# Side-chain edits in a minibinder against bacterial single-stranded DNA-binding protein

The target was bacterial single-stranded DNA-binding protein.

Target sequence: MFHTVIVAGNIGRDPEMRYTPSGVPVTSFSVATSRQYSNAQGQPVKETIWFRITCWSKLAEFANTYLKKGTKIIVEGRLVPDPNTGGPRVFQRSDGTSGASFEINAATIRSIGSRSENTESGSTDFDTSDANEDDIPF

Starting minibinder sequence: QYNLYQMQNMVARALDSPGGKAELRRFVEMVRARGLYASFSPEMQAFFEDMEALNREYEAEERQ

The two are predicted to dock like this:
């Protein structure tokens, strides 16, 4: 039995890379995917889903080197279940309320419409993210 | 029966939470107690050794 998920969206914060004791890299970041539609009153509505992405080895090095806040990507991978429930990971916030996190172990990551670093040098303060860091739920 | 994906997920959870660290410890102990290490692929063996080293780091932290 197998599953896979494919998510296209924007990275919410710069990726964070860490290493195992033997030096295997692991990189984590959050991705927002959204859709926008008009409601019955003609008003725009935006629905956003956040995913926590973890990737390993060469993919971790790629993500840490080339991806940053606002980068648009396609991720393919597998959901990471909560071992007790088989559902999304559950956590508690400081106020005692519970939250849940959709988490993906990434198999592939591709940037969409990315430019070379030389192409970006003329506008270093540019931010095209559709998502605010304050809206990241985990 | 086990695969690298499952082992990676355990490490990711251990990096994020005490419950994940406890899960990592139980897995490491079970693999050695049941002699499953020899049945792992070379790639899984190398990763498992990282899991053992990481678990030793966590155990040392808990004793402080």
């Amino acid at each position: 039995m197998f599953h896979t998920v494919i998510v296209a969206g924007n990275i919410g914060r710069d990726p964070e890379m860490r290493y195992t004791p033997s030096g295997v890299p692991v990189t984590s970041f959050s991705v927002a995917t959204s859709r926008q539609y008009s409601n019955a009153q003609g008003q725009p509505v935006k629905e956003t889903i956040w995913f926590r992405i973890t990737c390993w080895s060469k993919l971790a090095e790629f993500a840490n080197t080339y991806l940053k806040k606002g980068t648009k990507i396609i991720v393919e991978g597998r959901l990471v279940p909560d071992p007790n429930t088989g559902g999304p990971r559950v956590f508690q916030r400081s106020d005692g309320t519970s939250g849940a996190s959709f988490e993906i172990n990434a198999a592939t990551i591709r940037s969409i419409g990315s430019r070379s670093e030389n192409t970006e040098s003329g506008s270093t303060d540019f931010d095209t993210s559709d998502a605010n860091e304050d809206d990241i739920p985990f | 029966q086990y695969n690298l994906y499952q082992m990676q997920n355990m490490v990711a959870r251990a990096l994020d939470s005490p419950g994940g660290k406890a899960e990592l410890r139980r897995f490491v102990e079970m693999v050695r107690a049941r002699g499953l290490y020899a049945s792992f692929s070379p790639e899984m063996q190398a990763f498992f050794e990282d899991m053992e080293a990481l678990n030793r780091e966590y155990e040392a932290e808990e004793r402080q």

Every gain, loss and neutral result below, like every structure, was computed rather than measured.

## Round 1: D50→E

D50→E, in binder helix 3, ranked worse than the starting design. The aspartate had rested against target T20 and S22, hydrogen-bonding to both and to the S22 backbone. The glutamate variant could not be placed reliably on the target. Since the charge was unchanged, the extra methylene may have pushed the carboxylate out of register with these partners.

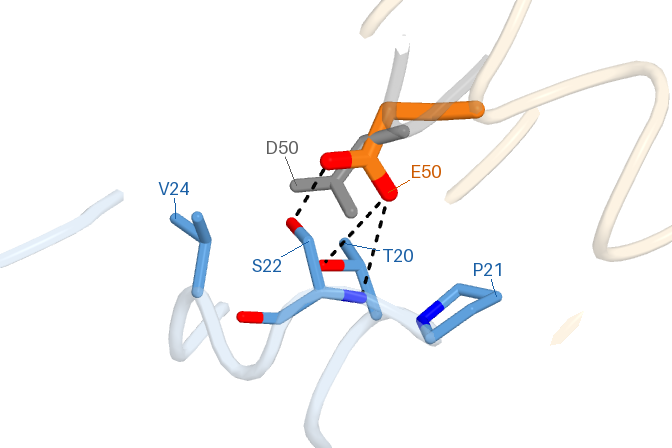
D50→E near target T20, P21 and S22, with the old side chain in gray, the new one in orange and target residues in blue. Throughout, dashed lines are the polar contacts of just the one model drawn; the text goes by what most predictions agree on, which may be fewer bonds.

## Round 2: L54→I

L54→I, in helix 3, was predicted to be tolerated, ranking about level with the starting design, which stayed in place. Both isomers lay against target P21, and binder D50 picked up a contact with that proline too. Moving the branch point apparently mattered little to this nonpolar contact.

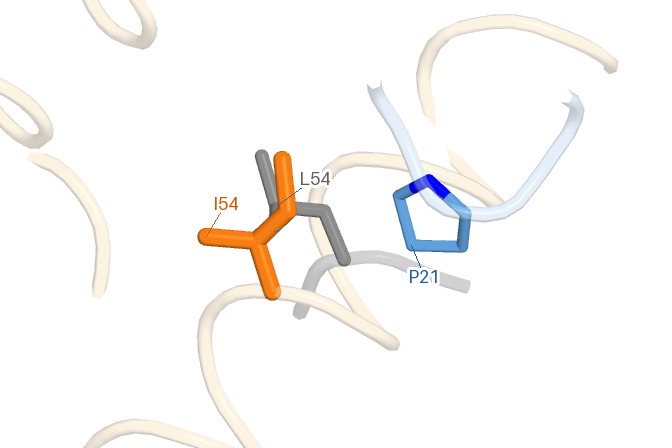
L54→I beside target P21.

## Round 3: N9→Y

The helix 1 edit N9→Y underperformed in silico and was dropped. Asparagine had contacted target V80 and hydrogen-bonded to target N105. With tyrosine, no dependable arrangement of the complex emerged, so its contacts were unknown. A large aromatic ring may have needed more room than this site offered.

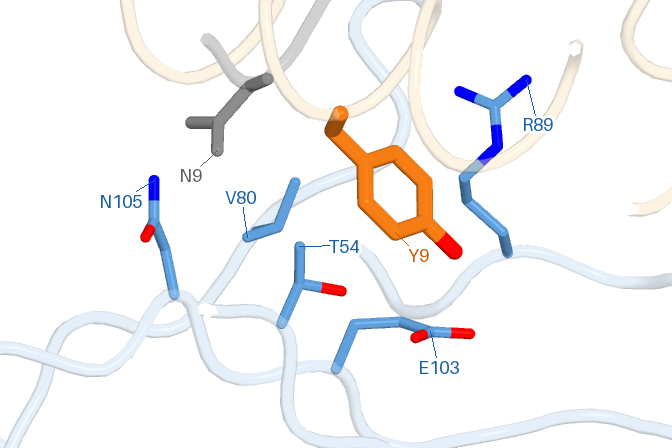
N9→Y among target T54, V80, E103 and N105.

## Round 4: L15→F

L15→F, in helix 1, ranked better, and this variant became the best design so far. Leucine had reached only target R18. Phenylalanine kept that contact and extended to target V26, while its backbone formed a hydrogen bond to R18. The broader ring probably covered more of the surface formed by the valine and the long arginine side chain.

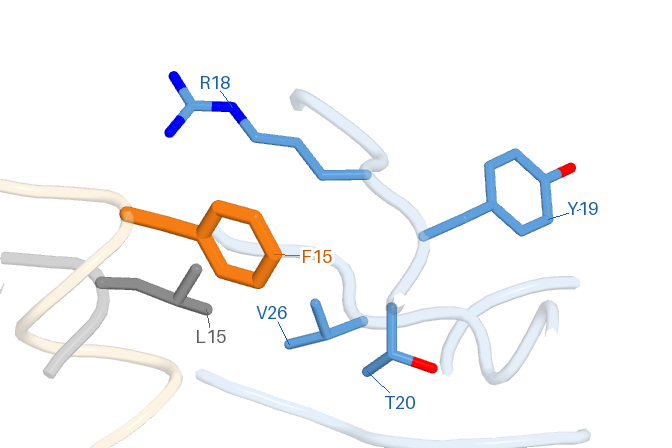
L15→F with target R18, Y19, T20 and V26.

## Round 5: D50→G

D50→G was predicted to be severely damaging relative to the best design so far. Glycine removed the side chain that had hydrogen-bonded to target T20 and S22, and the variant had no trustworthy placement. Losing those bonds was a likely cause, although the flexibility of glycine could also have destabilized helix 3.

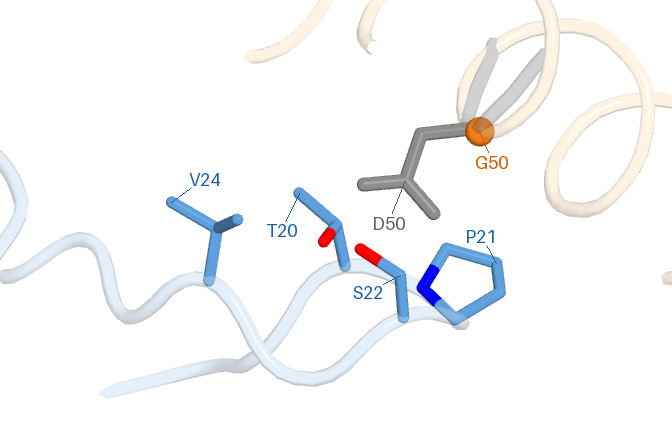
D50→G laid onto the earlier design's pose, near target T20, P21 and S22.

## Round 6: N9→A

N9→A outperformed the best design so far in silico and was carried forward alongside F15. Alanine still touched target V80 but gave up the hydrogen bond to target N105. Binder Q8 regained a bond to N105 seen in the starting design, while binder Y5 lost its bond to the backbone of target L79. Taken with the tyrosine result, this suggested that a small residue let helix 1 sit more comfortably.

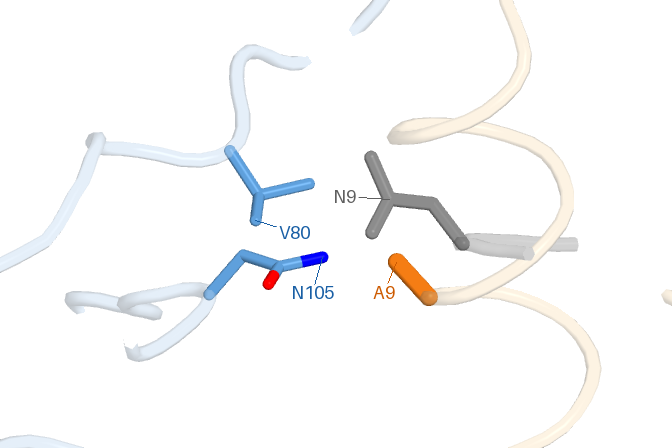
N9→A next to target V80 and N105.

## Round 7: Q8→H

Q8→H, in helix 1, was computed to be unfavorable, so glutamine stayed. Histidine preserved the contact with target W56 but not the hydrogen bond to target N105. Its shorter, stiffer side chain presumably could not put a polar atom where the glutamine amide had reached, and binder A9 had no polar side chain to take over.

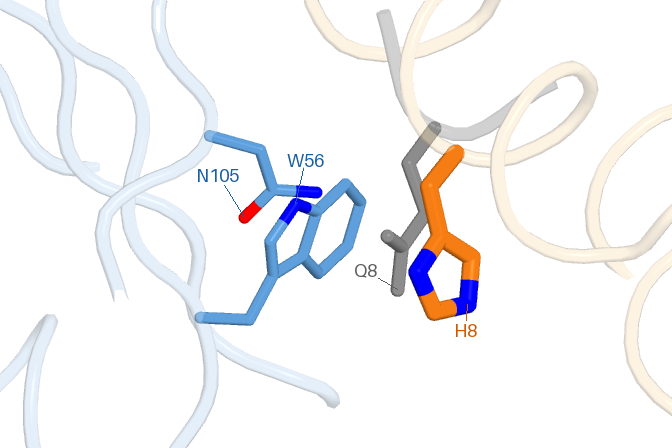
Q8→H with target W56 and N105.

## Round 8: F15→Y

With F15→Y, the ranking was essentially unchanged, and phenylalanine was retained. Tyrosine covered target R18 and V26 as before and added a hydrogen bond to the backbone of target Y19, while binder D50 lost its close packing against target T20. The shared aromatic ring seemed to supply the benefit, with the new bond perhaps only repaying the cost of taking a hydroxyl out of water.

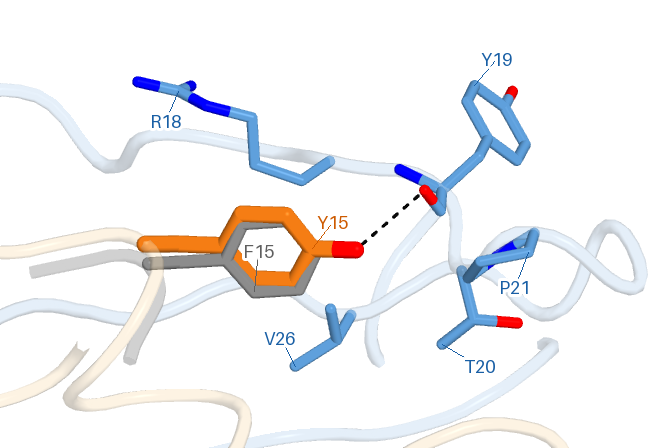
F15→Y alongside target R18, Y19 and V26.

## Round 9: R13→K

R13→K, in helix 1, ranked worse than the best design so far. Arginine had formed a salt bridge with target E103 and lain against both E103 and target R89, despite the latter's positive charge. Lysine kept the salt bridge but lost the packing, and a new salt bridge between binder D16 and target R18 did not compensate. The broad, flat guanidinium group appeared to offer something beyond charge.

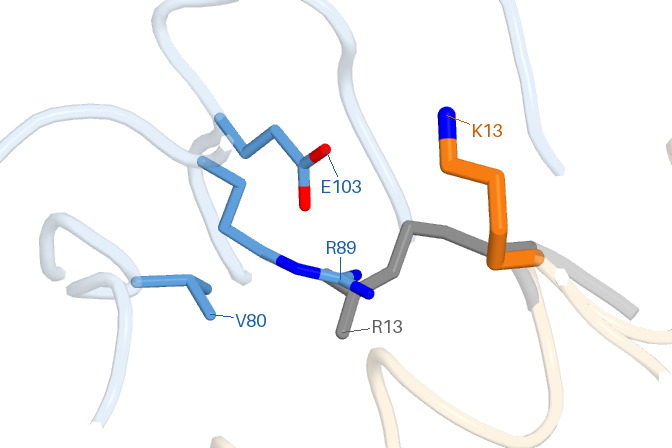
R13→K near target V80, R89 and E103.

## Round 10: V11→E

V11→E, in helix 1, underperformed by a wide margin in silico. Valine had made a nonpolar contact with target W56, whereas the glutamate variant could not be positioned with confidence. A carboxylate pressed against the indole ring would probably have shed water without finding a compensating partner.

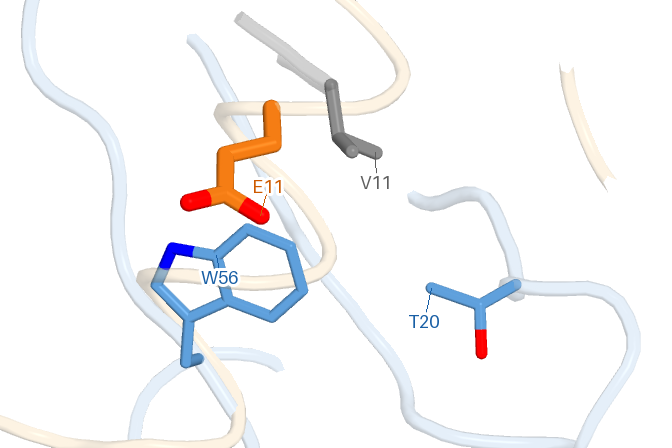
V11→E superimposed on the earlier design's pose, with target T20 and W56.

## Round 11: Q6→L

The helix 1 edit Q6→L was computed to be neutral and was not adopted. Glutamine had only grazed target P81 and P83. Leucine made a firmer contact with P81 alone, and this added nonpolar surface was apparently too little to move the ranking.

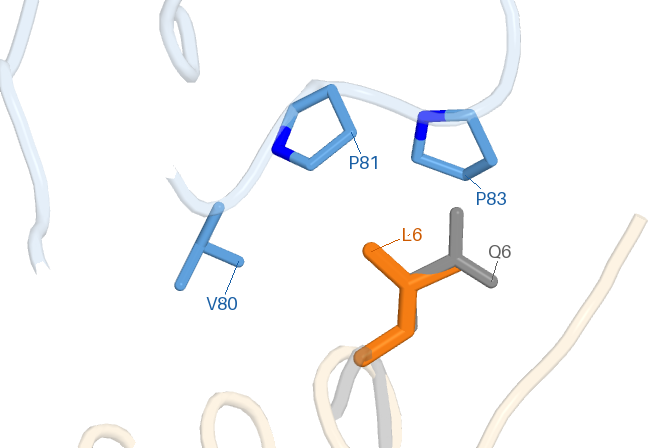
Q6→L beside target V80, P81 and P83.

## Round 12: V11→R

V11→R ranked far worse than the best design so far. The compact valine against target W56 gave way to a long cation, and the modelled complex became uncertain. Arginine can stack on tryptophan, but the poor showing of both charges suggested that this position needed a small, nonpolar side chain.

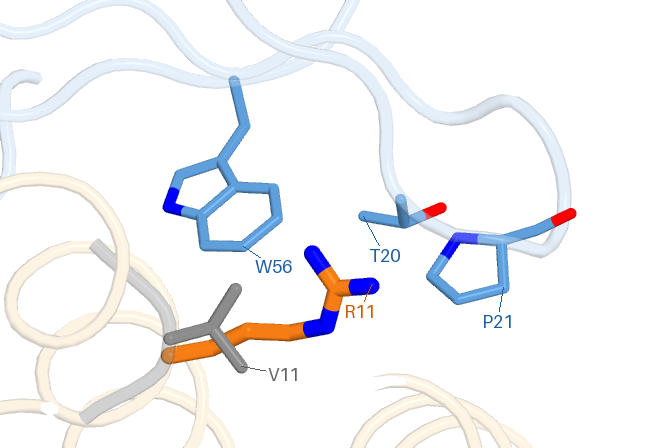
V11→R with target T20, P21 and W56.

## Round 13: Y2→Q

Y2→Q, in the loop at the binder's N terminus, was predicted to be tolerated but brought no advantage, so tyrosine remained. Neither residue held a persistent contact with the target in this comparison, which fitted the flat result. Binder Q6 gained a hydrogen bond to the backbone of target P81 without evident benefit.

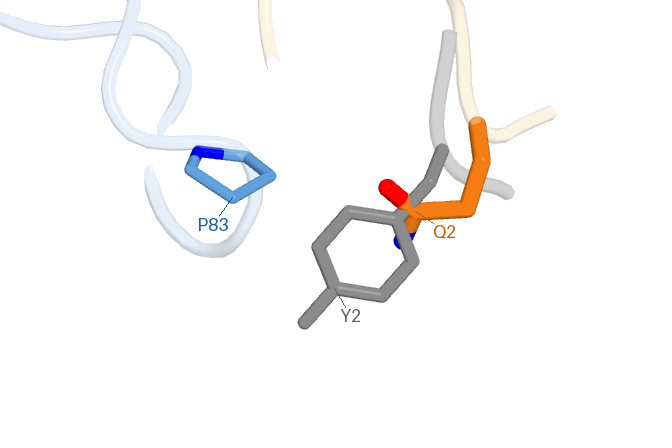
Y2→Q near target P83.

## Round 14: D50→Y

D50→Y was computed to be strongly unfavorable. It replaced the carboxylate that had bonded to target T20 and S22 with a bulky phenol, and no reliable bound geometry was found. A longer acid, the absence of a side chain and an aromatic ring had now all ranked lower, implying that this site depended on both the short reach and the hydrogen-bond acceptors of aspartate.

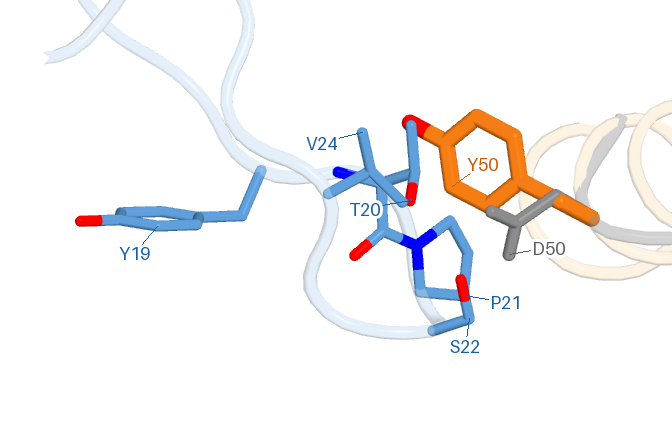
D50→Y overlaid on the earlier design's pose, beside target T20, P21, S22 and V24.

## Round 15: Q6→I

Q6→I was predicted to be advantageous and joined A9 and F15 in the best design so far. Where glutamine had merely brushed target P81 and P83, isoleucine settled against both rings. Leucine had engaged only P81 and brought no gain, so shape probably counted along with hydrophobicity. Branching nearer the backbone seemed to suit this pair of loop prolines.

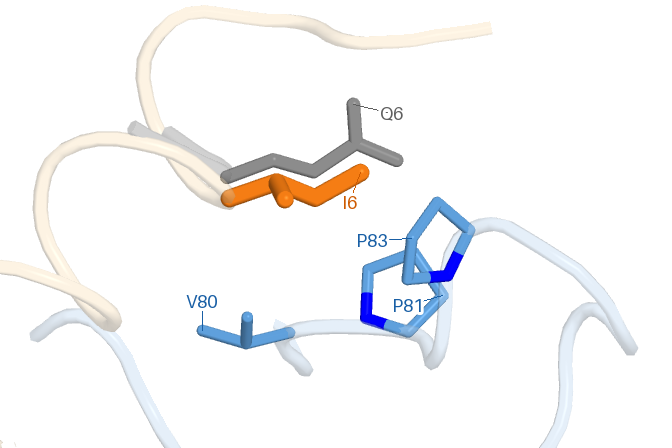
Q6→I with target V80, P81 and P83.

## Round 16: Y5→R

Y5→R, in helix 1, ranked about the same as the best design so far and was not kept. Tyrosine had hydrogen-bonded to target R78 and leaned on R78 and N105. Arginine retained both packing contacts, added target V80 and bonded to the backbone of target L79. Those gains may have been offset by losing the bond to R78 and placing a like charge beside it.

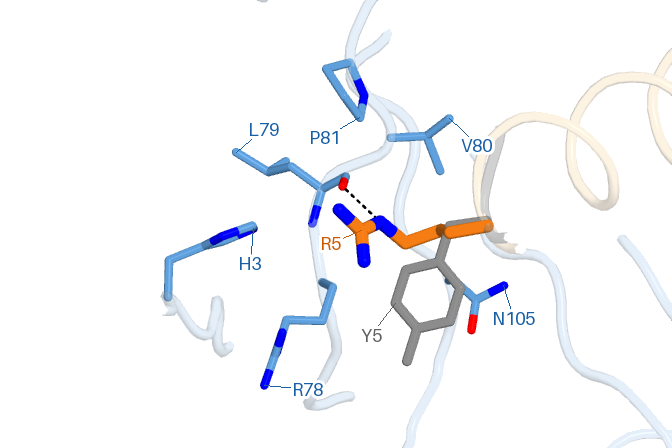
Y5→R among target R78, L79, V80 and N105.

## Round 17: R13→L

R13→L was predicted to be highly damaging. Leucine still contacted target R89, reached target F91 and removed the close approach of two positive charges, but it forfeited the salt bridge with target E103. Lysine had kept that bridge at a smaller cost in its own round, which pointed to the charge pair as the main contribution of this position.

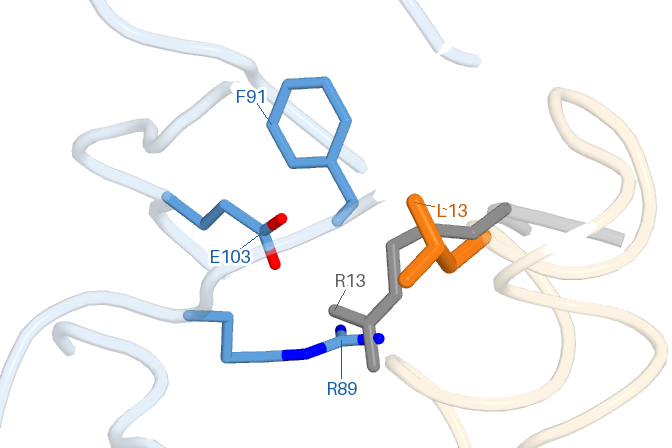
R13→L next to target R89, F91 and E103.

## Round 18: E57→D

The computed effect of E57→D, in helix 3, was neutral, and glutamate stayed. Either acid made only glancing contact with target P21. At the margin of the interface, shortening the side chain probably had little to disturb.

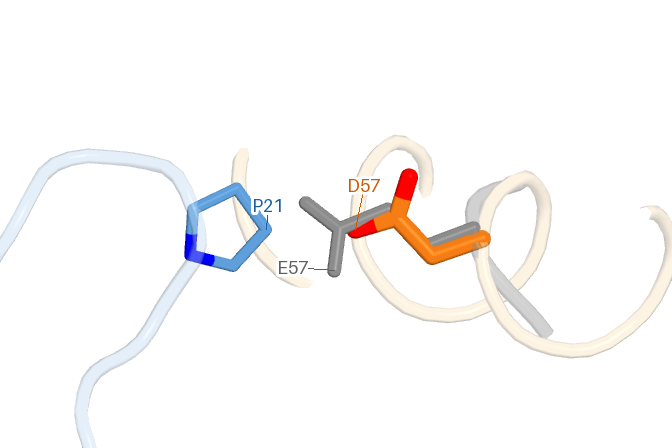
E57→D near target P21.

## Round 19: F15→Y

F15→Y, this time in the design carrying I6, again ranked about level and was not carried forward. Both rings lay against target R18 and V26, and tyrosine once more hydrogen-bonded to the backbone of target Y19. The repeat supported the inference that the hydroxyl was accommodated but added no net value.

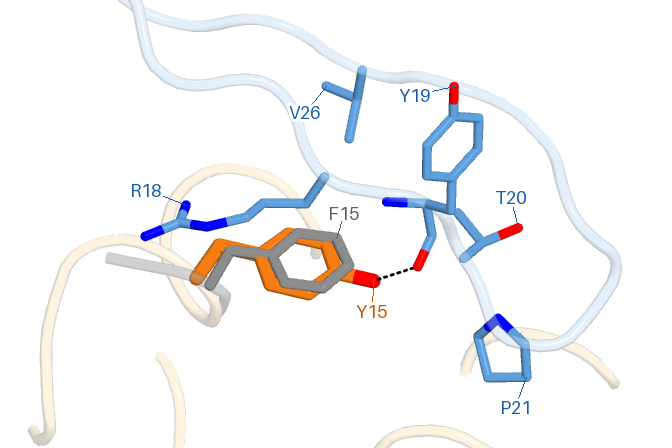
F15→Y with target R18, Y19, T20 and V26.

## The final design: Q6→I + N9→A + L15→F

The best design overall came from round 15 and carried Q6→I + N9→A + L15→F, all in helix 1. It ranked far better than the starting design, and its interface was predicted with confidence.

Final sequence: QYNLYIMQAMVARAFDSPGGKAELRRFVEMVRARGLYASFSPEMQAFFEDMEALNREYEAEERQ

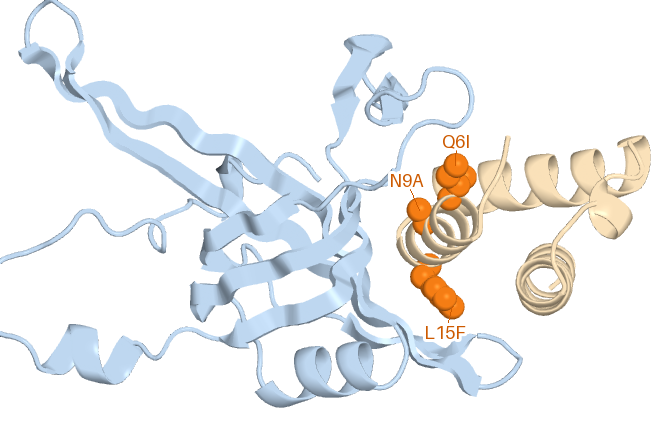
The whole final complex, with the target in pale blue, the binder in pale orange and the side chains that differ from the start as orange spheres.

## What the predictions favored against this target

The predictions were most sensitive at binder positions 11, 13 and 50. They favored a compact nonpolar valine at 11 against target W56, an arginine at 13 that paired with target E103 while lying along R89, and an aspartate at 50 bonded to target T20 and S22. Glutamine was preferred to histidine at position 8, where it both contacted target W56 and bonded to N105.

The gains came from nonpolar side chains that appeared to match the local shape: isoleucine at 6 against target P81 and P83, alanine at 9 beside target V80, and an aromatic ring at 15 across target R18 and V26, where tyrosine served about as well as phenylalanine. Binder positions 2, 5, 54 and 57 each tolerated the one substitution tried. In the final model, binder A12, F47 and A53 touched target T54, W56 and P21, respectively, and binder D16 formed a salt bridge with target R52, but these positions were never edited and their importance was untested.

The predictions most strongly disfavored a charge at position 11, leucine at 13, and glycine or tyrosine at 50. They also argued against a bulky ring at 9 and against assuming that conserved charge was enough, since both D50→E and R13→K ranked worse.